Researcher: The starting design is an antibody Fv against ParE, a plasmid stabilization system protein from Hyphomicrobiales.

Target: MTKFTPTAAAFIRKERSYLIGNSRAAARRFVEDIGSVVRMLNEYPQAGAELDLLKGTPLQGVRRWVKGNYTFDYELDAEGEAVVILVRHHAQDDPFLTYEPDDNEDCDP

Starting design: VH: QVQLQQSGAELVRPGTSVKVSCKASGYTFTDNDMEWIKQRPGQGLEWIGVISPLLDLANYNEKFRVKATLTADKSSSTAYMQLSSLTSDDSAVYFCAREDADYWGQGTLVTVSA VL: DIVMTQAAPSVPVTPGESVSISCRSSKSLDNSDGSQSLFWFLQRPGQSPQVLIYRASIRFSGVPDRFSGSGSGTAFTLRISRVEAEDVGVYYCMQNLIAPLTFGSGTRLEIK

Co-folded model of the target and the binder:
Amino acid sequence: MTKFTPTAAAFIRKERSYLIGNSRAAARRFVEDIGSVVRMLNEYPQAGAELDLLKGTPLQGVRRWVKGNYTFDYELDAEGEAVVILVRHHAQDDPFLTYEPDDNEDCDP
Amino acid sequence: QVQLQQSGAELVRPGTSVKVSCKASGYTFTDNDMEWIKQRPGQGLEWIGVISPLLDLANYNEKFRVKATLTADKSSSTAYMQLSSLTSDDSAVYFCAREDADYWGQGTLVTVSA
Amino acid sequence: DIVMTQAAPSVPVTPGESVSISCRSSKSLDNSDGSQSLFWFLQRPGQSPQVLIYRASIRFSGVPDRFSGSGSGTAFTLRISRVEAEDVGVYYCMQNLIAPLTFGSGTRLEIK
Repeated sequence: MTKFTPTAAAFIRKERSYLIGNSRAAARRFVEDIGSVVRMLNEYPQAGAELDLLKGTPLQGVRRWVKGNYTFDYELDAEGEAVVILVRHHAQDDPFLTYEPDDNEDCDP
Repeated sequence: QVQLQQSGAELVRPGTSVKVSCKASGYTFTDNDMEWIKQRPGQGLEWIGVISPLLDLANYNEKFRVKATLTADKSSSTAYMQLSSLTSDDSAVYFCAREDADYWGQGTLVTVSA
Repeated sequence: DIVMTQAAPSVPVTPGESVSISCRSSKSLDNSDGSQSLFWFLQRPGQSPQVLIYRASIRFSGVPDRFSGSGSGTAFTLRISRVEAEDVGVYYCMQNLIAPLTFGSGTRLEIK
């Protein structure tokens, strides 16, 4: 069963609240698109493409699926089931393009 | 045929809570969100909020954000609304309605009386 | 919030005649696809509301053709031709363009 991290769930809640206040039709489509992604990832958790730019980092193994105007980044848990870690709208910057593990590196003087 | 069957009338005391159920049949429960609507004499119809059974996610009218809690149980195809800290202003008929208000439950009368 | 106004709290009608019920919104209810996010409901005494018209002008399944809706932007009309005794009740307009959903105050149809 596909799961959502607190960060991904918070985005979904915020986005639906925004859409309902601006277009109930868009809010309905958003719910339908999330449902489609959940059903797809339940059956085919490995269908998303692995993000090559994350290889060799602590985020290695993150996969990506696109539906509608949104990108779903997820990883597989120990049982091989999808855990969605990030959902973003395509108008937003891709946070993985600027990901650096600085917080865990020693700084040179 | 789409049917929304609500739980029966409630007579409750101020300061308590009540939970109203809405059992859906005749369609796939997760295909549509469920609206909740309050009707009081002289105050008309007020939208309380919406629950998405698919996402287990509720959005609320700000007026009811603290008063109401919307949930859904996919296994029983039943939506729930809990009202907390009841006062006489909460006495009303409460309806569930399938999203876009195309099919309505029969209504549940809640009476808050000291 | 979008305010929905039904100026007439009641409308008397003689059976067999026609009547129009008006509804205005504080904001345009037009969608980008040319449709209108406006519903009409009838609530008969002791019953829940039932939908009559959606998208301002489309009759819901099973609704007699003597009910018709019209309008766009901020002004809408429900017309009932050849009024029958079973048409007695309160008529509400509602917008579903944006949350919160909002309703008019209702117009009671009364048979003279």

How does it sit on the target?

Modeller: It lies against a largely helical, arginine-rich surface. Antibody residues are marked heavy or light, and numbering is sequential along each chain. The structures and binding changes here are computational predictions, not experimental observations.

Heavy D33 forms a salt bridge with target R16, heavy E35 with target R24, and heavy E99 and D100 with target R28. In CDR-H2, heavy L54, L55 and L57 together cover target R13, R16, V31, I34 and G35, while heavy N59 hydrogen-bonds to target R16 and S17. CDR-L3 follows the target from I20 to R24, with backbone hydrogen bonds from light L97 and A99.

Researcher: What happens in the trial combining heavy L54->F, light I98->Q and light L101->I?

Modeller: It ranks higher than the start and becomes the reference, the best design so far, on which new mutations are made. Heavy F54 rests on target I34 and G35, where leucine meets V31 and G35. Light Q98 keeps target N22 but loses G21, and light I101 stays against target R24. The aromatic ring may suit that nonpolar patch, but no single mutation can take the credit.

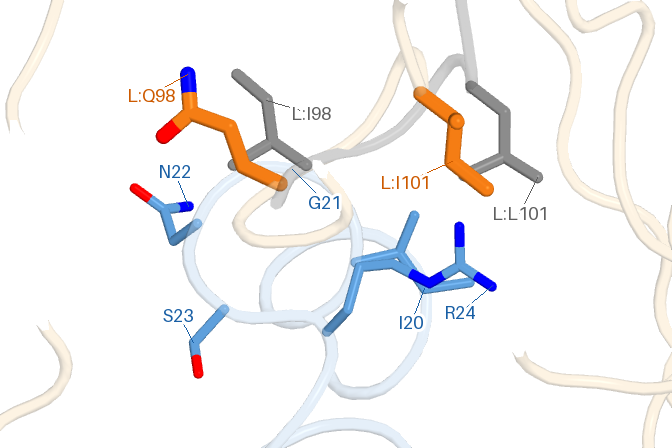
Light I98->Q and L101->I beside target I20 to R24, with old side chains gray, new ones orange and target residues blue. In every panel, a dashed line is a polar contact in that particular model; the discussion ignores those that don't recur across predictions.

Researcher: And heavy L55->D, heavy E99->D and light Q98->P together?

Modeller: They are predicted to be very damaging, so the reference stands. In the reference, heavy L55 touches target I12, R16 and V31, heavy E99 pairs with target R28, and light Q98 meets target N22. The variant cannot be placed reliably, so its contacts are unknown. Burying a charge, shortening an acid and constraining a loop with proline are all possible causes.

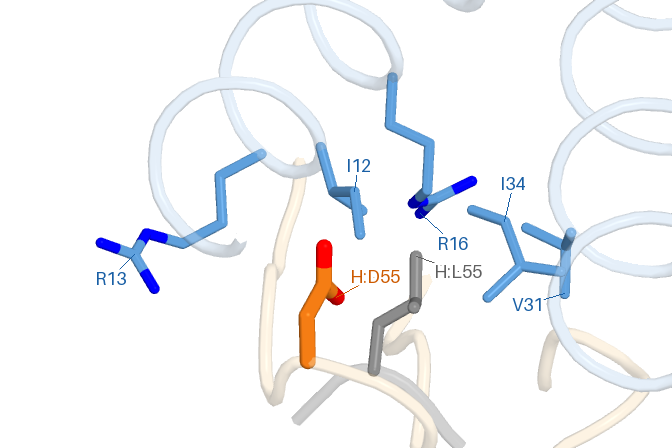
Heavy L55->D with target I12, R13, R16, V31 and I34.

Researcher: What does light N96->S do?

Modeller: It is predicted to be advantageous and joins the reference. Asparagine lies against target R24 and hydrogen-bonds to it. Serine gives up the packing but keeps hydrogen bonding, now also involving the backbone. Heavy D100 gains a salt bridge with target R24, suggesting that the smaller side chain lets the arginine settle nearer that acid.

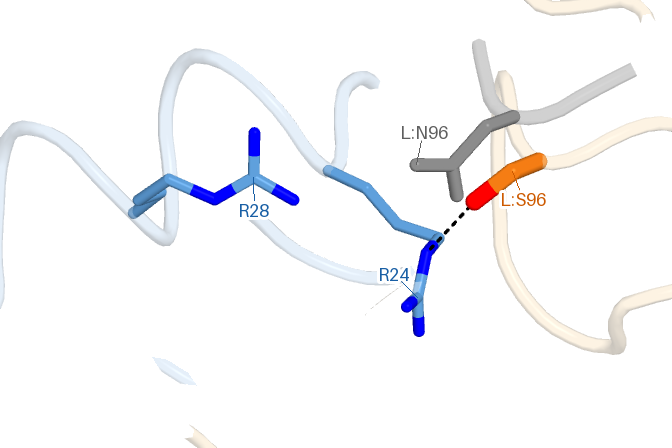
Light N96->S with target R24 and R28.

Researcher: How about heavy S52->N, in CDR-H2?

Modeller: The design is predicted to bind better and is the new reference. Serine only grazes target R16, whereas asparagine rests against target V31. Its extra length probably fills a gap while keeping a polar group near the arginine.

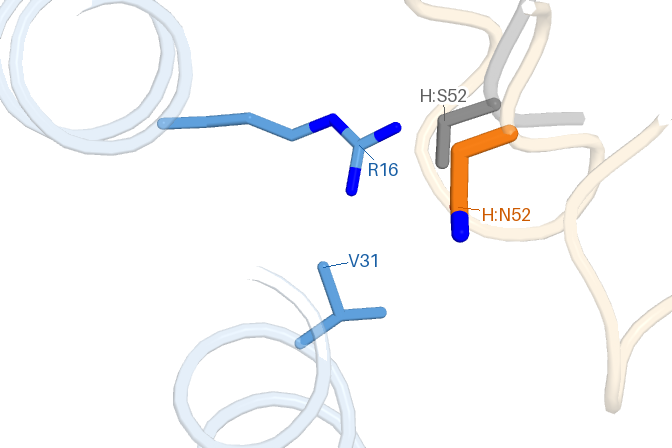
Heavy S52->N with target R16 and V31.

Researcher: What comes of light Q98->R?

Modeller: It is predicted to be tolerated, ranking about level, and is not kept. Glutamine contacts target N22, and arginine reaches both G21 and N22. This spot seems to accept a positive charge despite the target's own arginines.

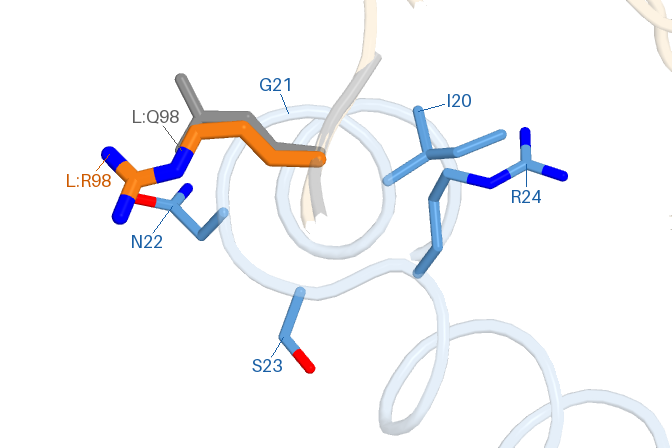
Light Q98->R with target I20, G21, N22, S23 and R24.

Researcher: And the opposite charge, light Q98->D?

Modeller: That ranks lower, so glutamine stays. Aspartate loses the packing against target N22 and only brushes the stretch from I20 to R24. It may be too short, though this trial alone cannot separate length from charge.

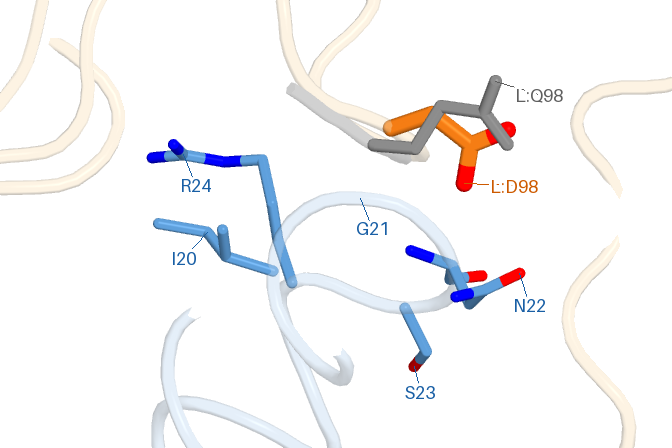
Light Q98->D beside the target stretch from I20 to R24.

Researcher: In CDR-L1, what is the effect of light N31->D?

Modeller: The ranking hardly moves, and the reference is unchanged. Asparagine has no lasting contact with the target, and aspartate just skims target S23 and A25. Light R55 also comes near target R28, a potentially repulsive pairing. These changes may be minor or may offset each other.

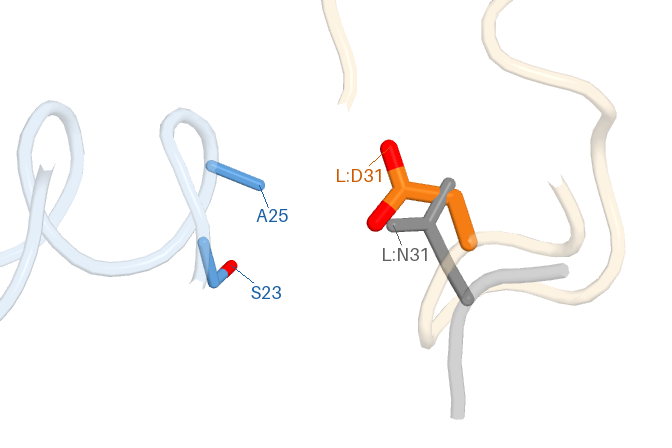
Light N31->D with target S23 and A25.

Researcher: What about heavy D102->T, in CDR-H3?

Modeller: It is predicted to be harmless but no help, and is left out. Neither side chain engages the target steadily. Unlike heavy E99 and D100 in the same loop, this acid has no target arginine as a partner, which probably makes it dispensable.

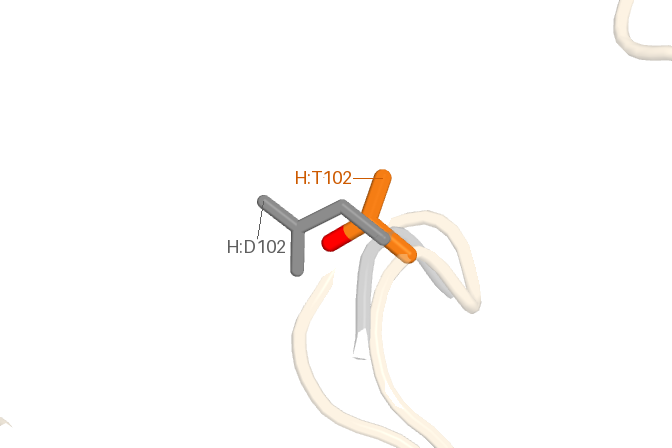
Heavy D102->T, with no target residue near enough to draw.

Researcher: How does heavy L55->M fare?

Modeller: It comes out about even by the score, so leucine remains. Leucine sits against target I12 and V31, while methionine meets target F4 and I34, and heavy F54 loses its own contact with that isoleucine. It looks like an even trade of hydrophobic contacts.

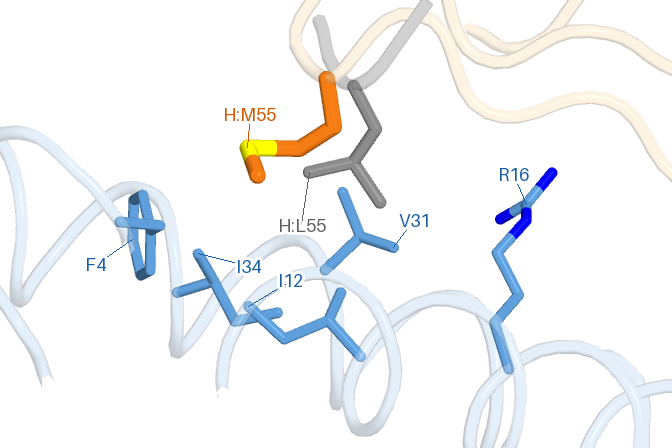
Heavy L55->M with target F4, I12, R16, V31 and I34.

Researcher: What does light I58->N do?

Modeller: It is predicted to be harmless, with no gain, and is not kept. This CDR-L2 position makes no steady contact with the target as either residue.

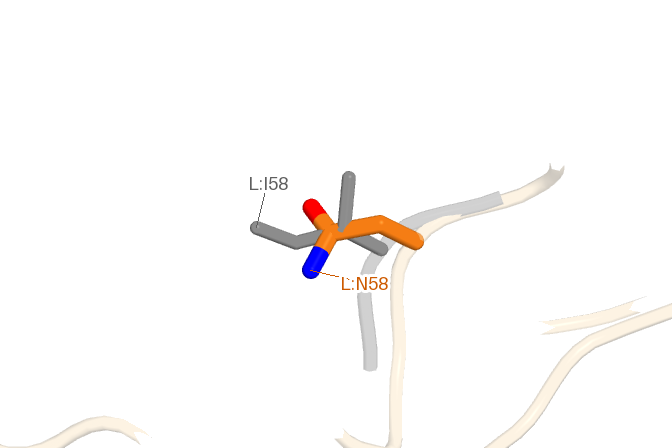
Light I58->N, with no target residue near enough to draw.

Researcher: What does the trial of heavy N52->L show?

Modeller: The design is far inferior by the score, and asparagine is retained. Leucine still touches target V31 and adds R16, but heavy L55 loses its hold on target V31. A bulkier, nonpolar group may crowd its neighbours and suit the nearby charge poorly, although the contacts do not fully explain so large a drop. Of serine, asparagine and leucine, the mid-sized polar residue does best.

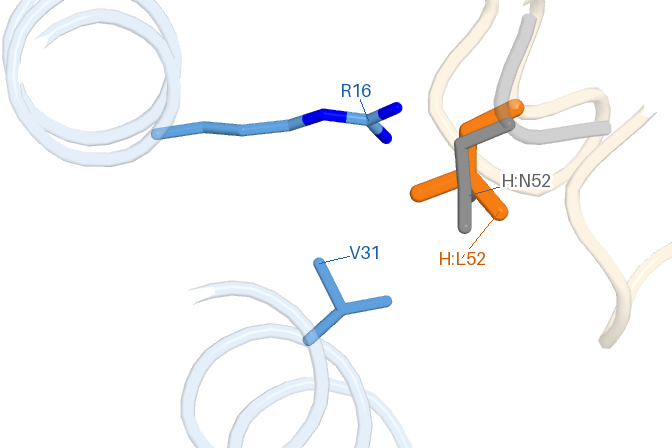
Heavy N52->L with target R16 and V31.

Researcher: What follows from heavy N59->M, heavy D100->N and light A99->V?

Modeller: The combination is predicted to be very harmful and is discarded. The antibody sits differently on the target. Heavy N59 hydrogen-bonds to target R16 and S17 and touches I20, but methionine lies on target A9, A10 and R13. Neutralizing heavy D100 removes its salt bridges with target R24 and R28. Light A99 has packing and a backbone hydrogen bond with target I20, whereas valine only grazes target R13. Losing these polar anchors together probably unseats the binder, but the blame cannot be apportioned.

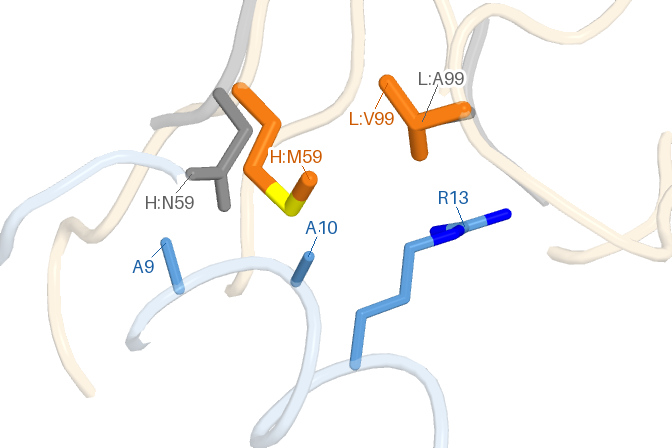
Heavy N59->M and light A99->V with target A9, A10 and R13, the old binder superimposed on the new pose.

Researcher: How does heavy D33->E compare?

Modeller: It is predicted to bind worse, so aspartate stays. Both acids form a salt bridge with target R16, but with glutamate, heavy L55 no longer meets target I12. The longer side chain may preserve the charge pair at the cost of shifting nearby packing.

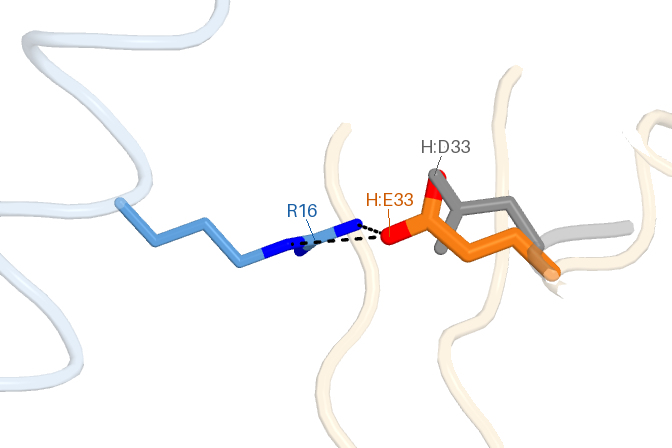
Heavy D33->E with target R16.

Researcher: And light Q98->E?

Modeller: It ranks alongside the reference without replacing it. Glutamate lies against target N22 just as glutamine does. Since glutamine, arginine and glutamate perform alike while aspartate falls behind, reach appears to matter more here than charge.

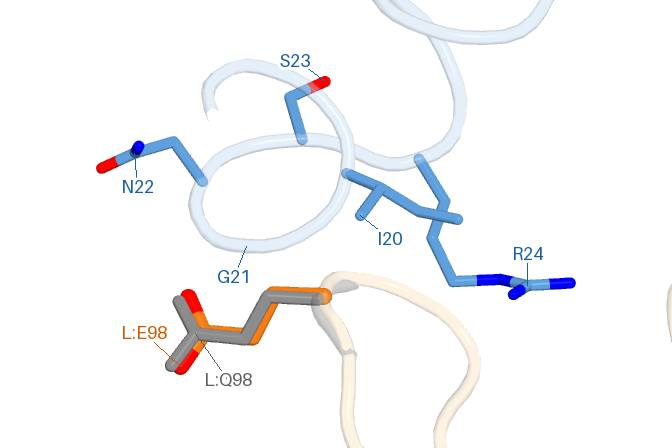
Light Q98->E with target I20 through R24.

Researcher: What happens with heavy N59->G?

Modeller: It ranks much lower and is dropped. Glycine loses the hydrogen bonds to target R16 and S17 and has only glancing contact with R16 and I20. Heavy L57 gains a backbone hydrogen bond to target R16, but heavy F54 comes off target I34 and heavy L55 off target I12. The asparagine seems to hold CDR-H2 in position, and glycine's flexibility may add to the loss.

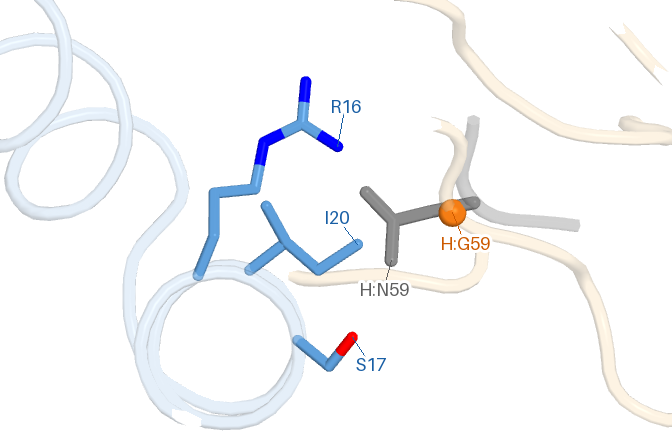
Heavy N59->G with target R16, S17 and I20.

Researcher: What about light N31->D, light S37->Y and light I101->L together?

Modeller: They are predicted to be tolerated, with no real gain, and the reference holds. At positions that otherwise lack steady contact, light D31 hydrogen-bonds to target S23 and light Y37 leans on target A25. Light L101 meets target R24 as isoleucine does. Light R55 again approaches target R28, and that repulsion may cancel any benefit from the added contacts.

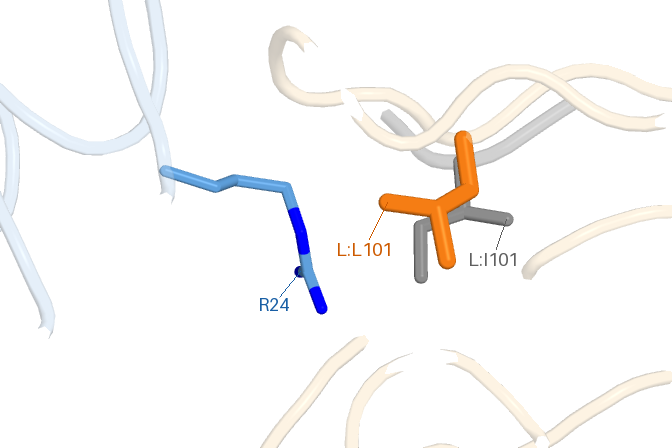
Light I101->L with target R24.

Researcher: How does heavy D100->Q turn out?

Modeller: It is inferior by the score, so aspartate is kept. The salt bridges with target R24 and R28 disappear, leaving faint contact with R28. CDR-H2 also adjusts: heavy F54 trades target I34 for V38, heavy N59 packs against target R16 instead of I20, and heavy L55 loses target I12. A neutral amide apparently cannot replace the charge between these arginines.

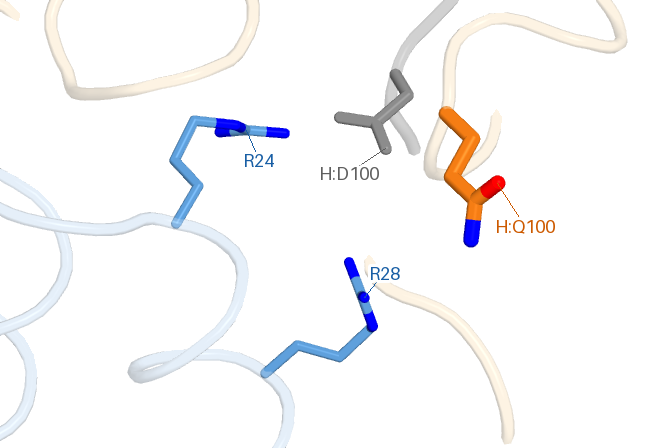
Heavy D100->Q with target R24 and R28.

Researcher: Which design is best overall?

Modeller: The one carrying heavy S52->N and L54->F with light N96->S, I98->Q and L101->I. It ranks far higher than the start, and its interface is predicted with confidence.

Final design: VH: QVQLQQSGAELVRPGTSVKVSCKASGYTFTDNDMEWIKQRPGQGLEWIGVINPFLDLANYNEKFRVKATLTADKSSSTAYMQLSSLTSDDSAVYFCAREDADYWGQGTLVTVSA VL: DIVMTQAAPSVPVTPGESVSISCRSSKSLDNSDGSQSLFWFLQRPGQSPQVLIYRASIRFSGVPDRFSGSGSGTAFTLRISRVEAEDVGVYYCMQSLQAPITFGSGTRLEIK

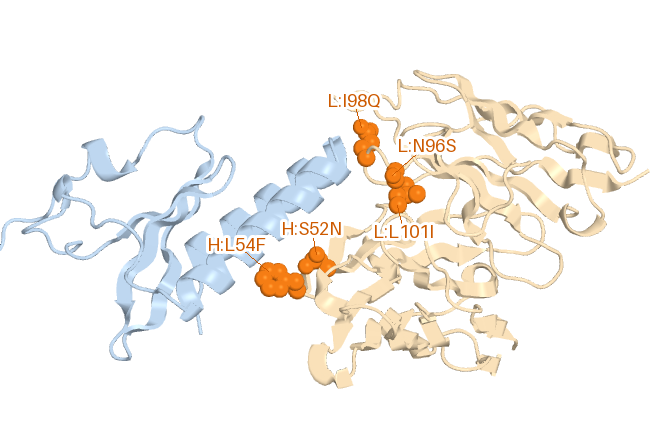
The whole final complex, with the target pale blue, the binder pale orange and side chains that differ from the start as orange spheres.

Researcher: What does this target want from a binder?

Modeller: The predictions favor acids matched to its arginines: heavy D33 for target R16, heavy E35 and D100 for target R24, and heavy E99 and D100 for target R28. Small, polar light S96 appears to support that network. In CDR-H2 they favor asparagine at heavy 52 and 59, with hydrophobic residues at heavy 54 and 55 over target I12, V31, I34 and G35. CDR-L3 supplies backbone hydrogen bonds to target I20 and R24, and light 98 does best with enough length to reach target N22, whatever its charge.

They argue against lengthening heavy D33, neutralizing heavy D100, removing the side chain of heavy N59, and placing leucine at heavy 52 or aspartate at light 98. The mutations tried at the rim or away from the interface bring no predicted gain.